Side-chain changes in a nanobody against a HicB family antitoxin

The target is a type II toxin-antitoxin system HicB family antitoxin from Conchiformibius steedae, possibly a single domain of it: MDTELNIMMHHPADYTISIKREVIEGELVFVARVAELPDLEDYGSDYREAYELICETIELSQAAFIQQDNIFPMPQKYTQAKPQAAQLDYALT

The starting binder is a 113-residue nanobody: QVQLVESGGGLVQPGRSLRLSCAASGYSIRSYAMAWYRQAPGKQRELVASIFRSGFTKYADSVKGRFTISRDNGKNTVYLQMNSLKPEDTAVYYCNVAFLDYWGQGTQVTVSS

Residues are numbered sequentially along each chain, not by an antibody scheme. The site on the target spans a helical face (L53, E56, T57, L60, S61, A64, F65, Q68), strands (I24, E27, V29, R33, D42, Y43) and loops (E25, D39, L40, E41), mixing acidic side chains with hydrophobic patches. At the start, the binder's CDR1 meets the helical face, CDR2 reaches from there across the strands, and CDR3 touches both helix and loop residues. All structures and binding effects described here are predictions, and none has been measured.

1. The binder changes K58Y in CDR2 and Y102N in CDR3 are together expected to reduce affinity sharply. In the starting design, K58 forms a salt bridge with the target's E41 and both hydrogen-bonds to and packs against its Y43, while Y102 rests on the target's Q68. The variant has no reliable modelled placement, so its new contacts are unknown. Losing either the charge or the ring could matter.

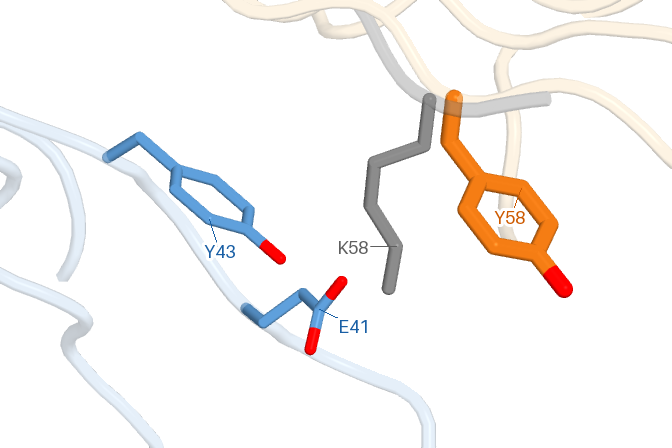
K58Y beside the target's E41 and Y43, with the old side chain in gray, the new one in orange and target residues in blue. Each close-up shows one of several predicted models, with close polar atoms joined by dashes; the text counts only contacts that most of the models share.

2. Y27W, in CDR1, is expected to leave affinity about the same. Neither ring makes a lasting contact with the target, so the larger one probably has nothing extra to grip. The starting design remains the best design so far.

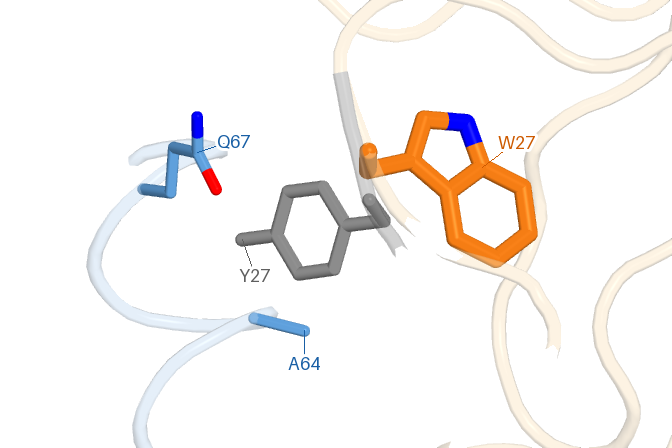
Y27W, with the target's A64 and Q67.

3. Combining Y32F in CDR1 with F99V in CDR3 is expected to enhance affinity. Y32 packs against the target's L60, and F32, lacking the hydroxyl, also reaches S61. The smaller V99 keeps the target's L40 but gives up D39. Elsewhere, the binder's R53 stops packing on L53, and its L100 leaves S61. A less polar ring may suit the helix, or a compact side chain the loop, but the effects cannot be separated. Both changes are carried forward.

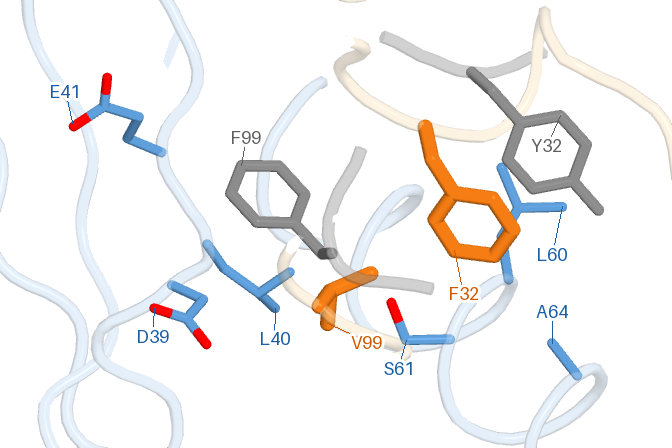
F99V and Y32F, with the target's D39, L40, E41, L60, S61 and A64.

4. With F52Y in CDR2, affinity is expected to hold roughly steady. Both rings lie against the target's E41 and Y43, and the new hydroxyl adds a hydrogen bond to E41. The binder's K58 meanwhile stops packing on Y43 and moves away from the target's like-charged R33. An added hydrogen bond need not bring a net gain, since polar groups give up water to form it. F52 stays.

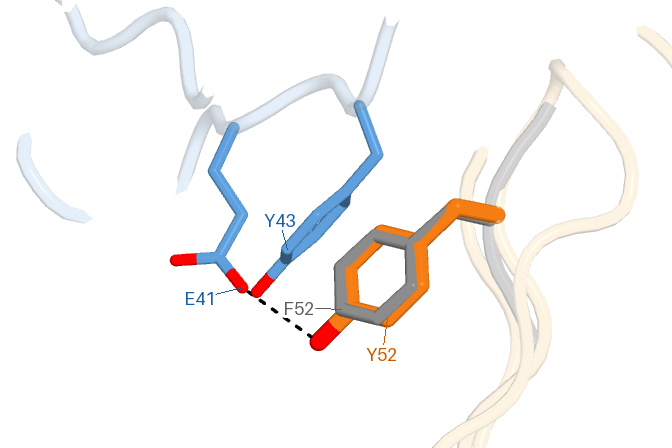
F52Y, with the target's E41 and Y43.

5. F52W and F56M, both in CDR2, are expected to reduce affinity greatly. W52 keeps the packing on the target's E41 and Y43 and adds a hydrogen bond to the E41 backbone. F56 covers the target's I24, V29 and Y43, whereas M56 no longer reaches V29, and the binder's K64 stops packing on the target's E25. The bulkier tryptophan may fit poorly, or flexible methionine may cover the hydrophobic patch less well than a flat ring.

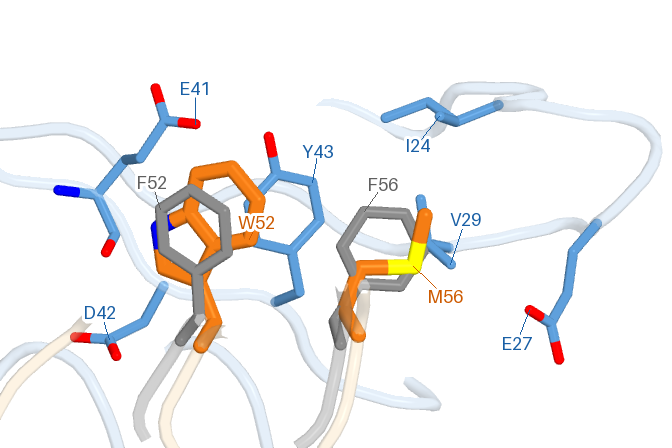
F56M and F52W, with the target's I24, V29, E41 and Y43 among the residues drawn.

6. The CDR3 change V99R is expected to reduce affinity by a wide margin. Arginine still touches the target's L40 and extends to T57, but it finds no salt bridge, and the binder's F32 loses the target's S61. A long, charged side chain probably sits badly in a spot that accepts nonpolar valine or phenylalanine. V99 is kept.

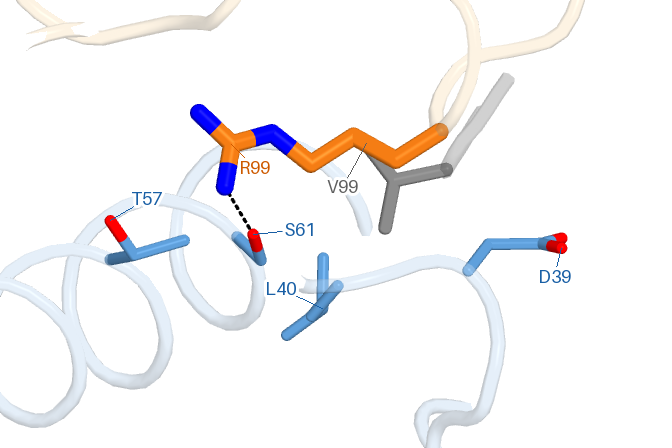
V99R, with the target's D39, L40, T57 and S61.

7. K58R is expected to make little difference to affinity. Arginine retains the hydrogen bond and packing with the target's Y43, and remains close to the like-charged R33. It gains packing on I24 but loses the salt bridge to E41, while the binder's R53 stops packing on the target's E56. That particular bridge therefore seems replaceable, at least when a long, basic side chain remains. Lysine stays.

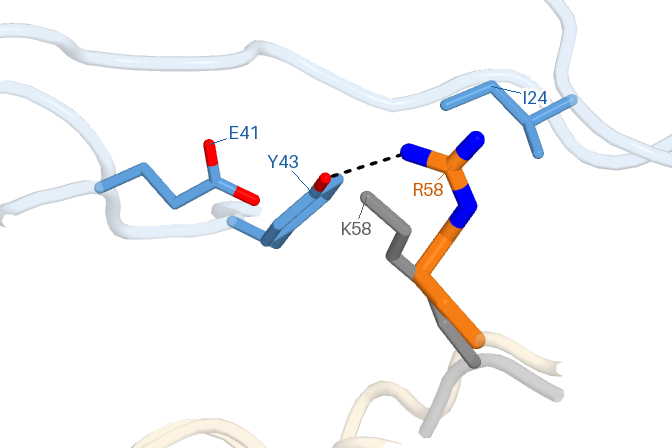
K58R, with the target's I24, E41 and Y43.

8. S31D, in CDR1, is expected to enhance affinity. Serine and aspartate both pack against the target's L60, and the only other difference is that the binder's L100 leaves the target's A64. These contacts do not explain the gain. D31 joins the best design so far.

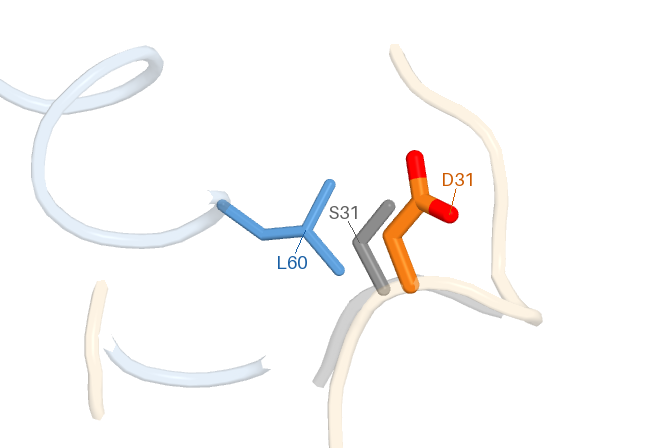
S31D, with the target's L60.

9. The CDR2 pair F52H and S54Y is expected to reduce affinity severely. Beforehand, F52 packs against the target's E41 and Y43, and S54 hydrogen-bonds to the Y43 backbone. Afterward, the binder cannot be placed with confidence. Histidine offers a smaller, more polar ring, and tyrosine may crowd a site where serine lies close to the target's main chain, but either could be responsible.

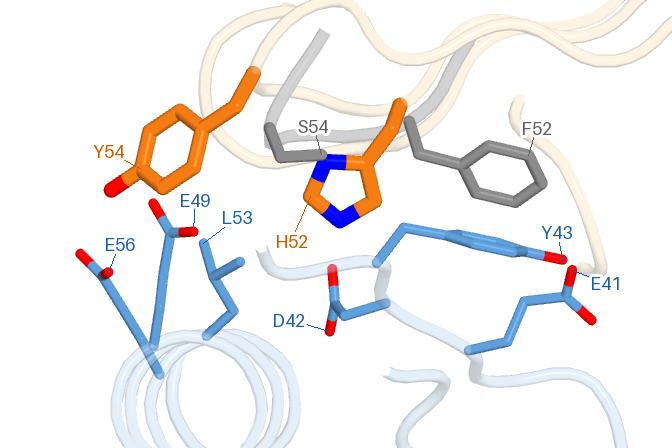
F52H and S54Y laid onto the earlier design's pose, with target residues including E41, D42, Y43 and L53.

10. Together, the CDR1 changes I29V and M34E are expected to enhance affinity. Neither position contacts the target consistently, before or after. The difference appears in CDR2, where R53 trades its salt bridge with the target's D42 for a hydrogen bond from its own backbone, and S54 bonds to D42 through both backbone and side chain. The changes may act indirectly, adjusting the loops so that they cradle this acid. Neither can be credited alone, and both are carried forward.

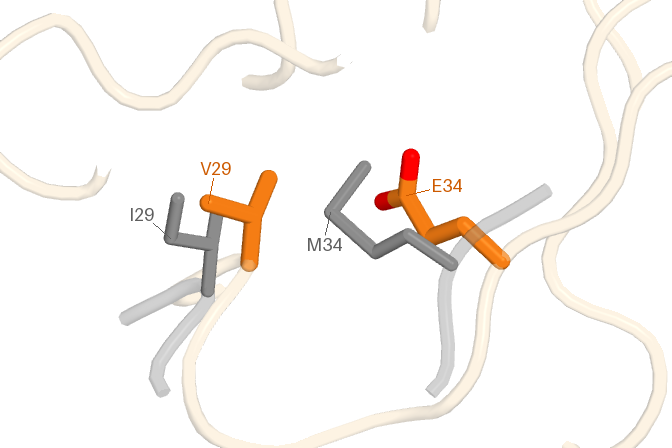
I29V and M34E, with no target residue close enough to be drawn.

11. D31I is expected to reduce affinity. Isoleucine packs on the target's L60 just as aspartate does, but the binder's R53 loses its hold on the target's T57 and its hydrogen bond to the L53 backbone. Aspartate may help position that arginine, which would also fit its advantage over serine. A neighboring leucine is thus not reason enough to make a residue hydrophobic. D31 remains.

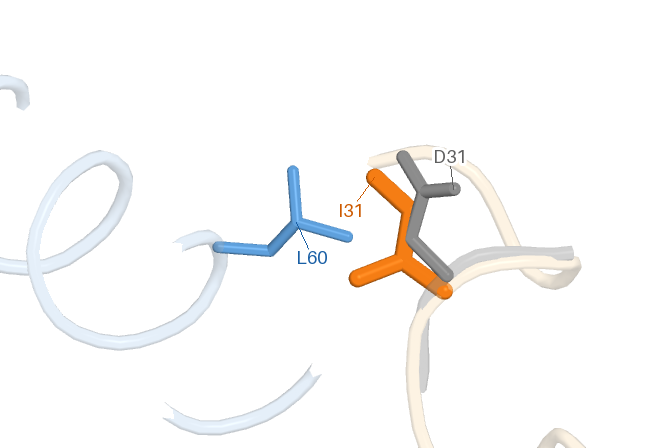
D31I, with the target's L60.

12. On its own, F52L is expected to reduce affinity steeply. Leucine still touches the target's E41 and Y43, yet the hydrogen bonds from the binder's R53 and S54 to the target's D42 disappear. Since tyrosine is tolerated here, a flat six-membered ring probably supports the shape of CDR2 in a way that a branched side chain cannot.

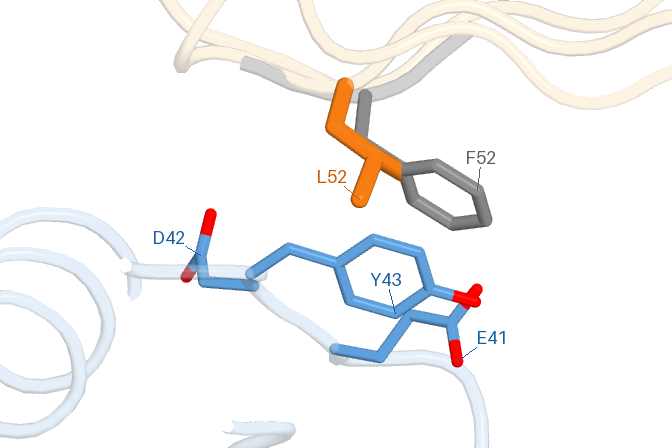
F52L, with the target's E41, D42 and Y43.

13. Making F32I and F52M together is expected to reduce affinity substantially. In the best design so far, F32 lies across the target's L60, S61 and A64, and F52 against its E41 and Y43. With both rings gone, no dependable bound arrangement emerges. Hydrophobic character alone appears insufficient, as with F52L, though the share due to F32I is unknown.

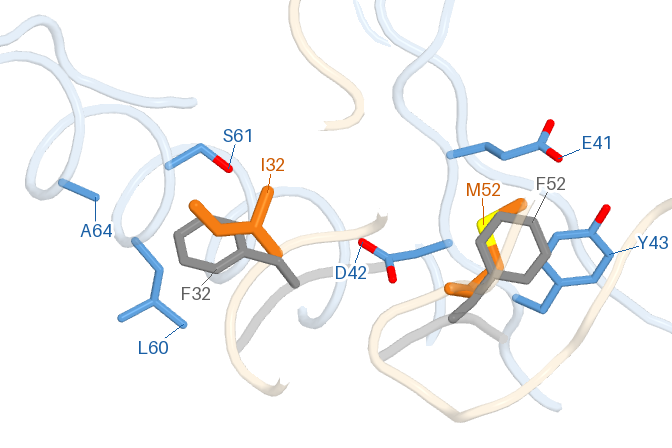
F32I and F52M, with the target's E41, D42, Y43, L60, S61 and A64.

14. D31L with K58Q is expected to reduce affinity markedly. L31 keeps the contact with the target's L60. Q58 preserves the hydrogen bond to the target's Y43 but loses the packing there and the E41 salt bridge, and escaping the like charge of R33 does not make up for the losses. The binder's R53 also loses its backbone bond to the target's D42 and its packing on E56 and L60. Both changes plausibly contribute, one echoing D31I and the other removing the charge that K58R retains.

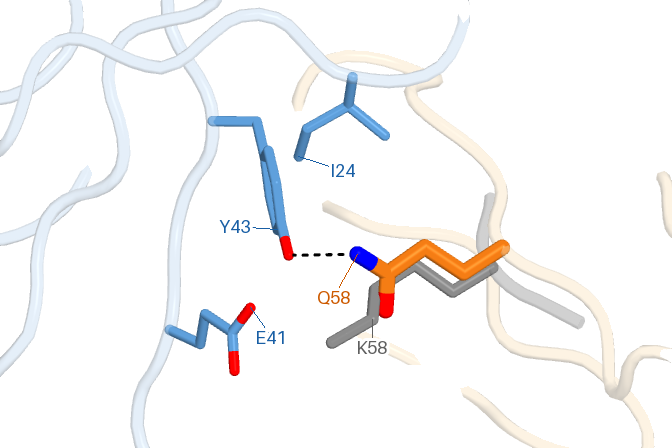
K58Q, with the target's I24, E41 and Y43.

15. F32D paired with F52Y is expected to reduce affinity. D32 touches the target's L60 but no longer S61 or A64, while Y52 again hydrogen-bonds to E41. The binder's D31 leaves L60, and its F56 gains the target's E27. R53 returns to a salt bridge with D42 and packing on L53, giving up its backbone bond to D42 and its packing on E56. Because F52Y is about neutral in an earlier design, the likelier cause is a short acid replacing the ring on a largely nonpolar patch.

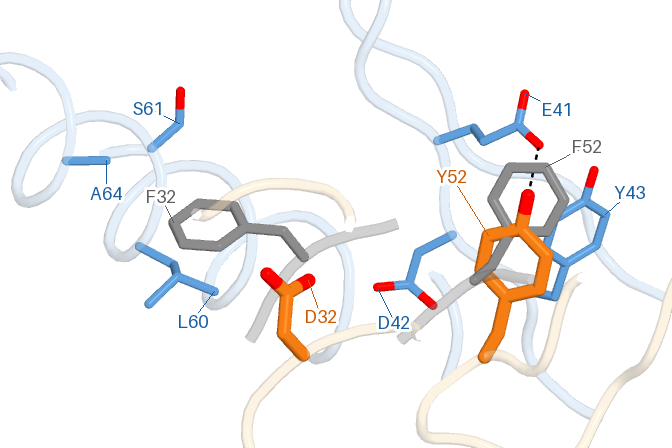
F52Y and F32D, with the target's E41, D42, Y43, L60, S61 and A64.

16. The combination of D31L and F52S is expected to reduce affinity heavily. L31 only grazes the target's L60, and S52 keeps Y43 but falls short of E41. The binder's R53 and S54 lose their backbone hydrogen bonds to the target's D42, and R53 stops packing on T57. This resembles the separate effects of D31I and F52L, so both changes may unsettle CDR2.

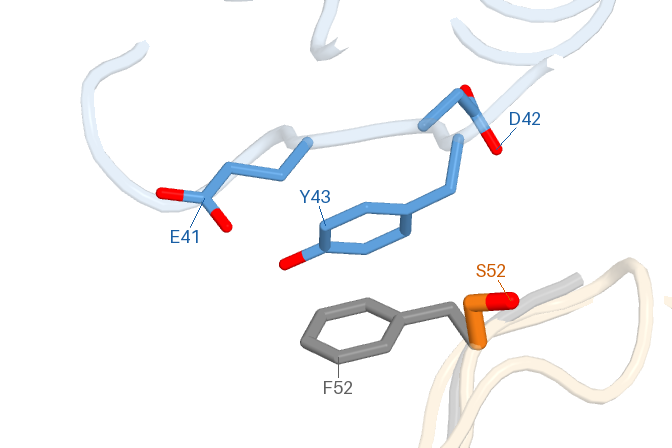
F52S, with the target's E41, D42 and Y43.

The best design overall is variant 10, which carries I29V, S31D, Y32F, M34E and F99V. It is expected to bind far more tightly than the starting design, and its interface is modelled with confidence.

Its sequence is: QVQLVESGGGLVQPGRSLRLSCAASGYSVRDFAEAWYRQAPGKQRELVASIFRSGFTKYADSVKGRFTISRDNGKNTVYLQMNSLKPEDTAVYYCNVAVLDYWGQGTQVTVSS

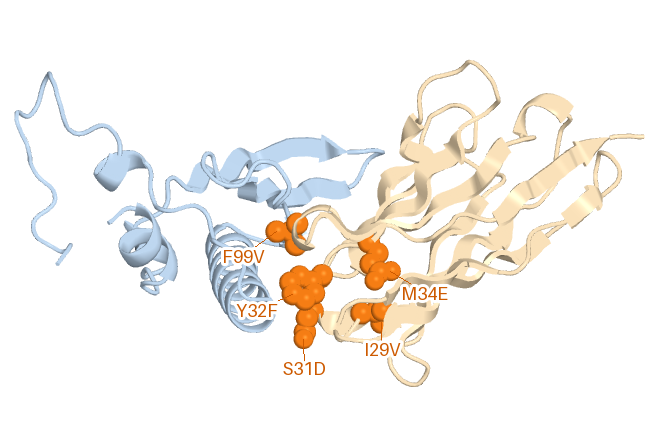
The final complex, with the target in pale blue, the binder in pale orange and the side chains that differ from the start as orange spheres.

The predictions favor a binder whose CDR2 is anchored around the target's E41, D42 and Y43. Binder position 52 calls for phenylalanine or tyrosine, and position 58 appears to suit a long, basic side chain. R53 and S54 hydrogen-bond to the target's D42, with R53 also engaging L53, E56 and T57, while F56 covers the target's I24, V29 and Y43. R53 is never varied, and S54 and F56 change only in pairs, so their importance is inferred largely from contacts.

Around that core, the favored design has aspartate at binder position 31, phenylalanine at 32 against the target's L60, S61 and A64, and compact, nonpolar V99 against L40. The binder's V29 and E34 are favored as a pair, although neither holds a steady contact. The predictions argue against a non-aromatic residue at 52, an aliphatic one at 31, arginine at 99 and probably an acid at 32. Across these variants, a change that keeps its own contacts can still be unfavorable when the network around the binder's R53 and S54 loosens.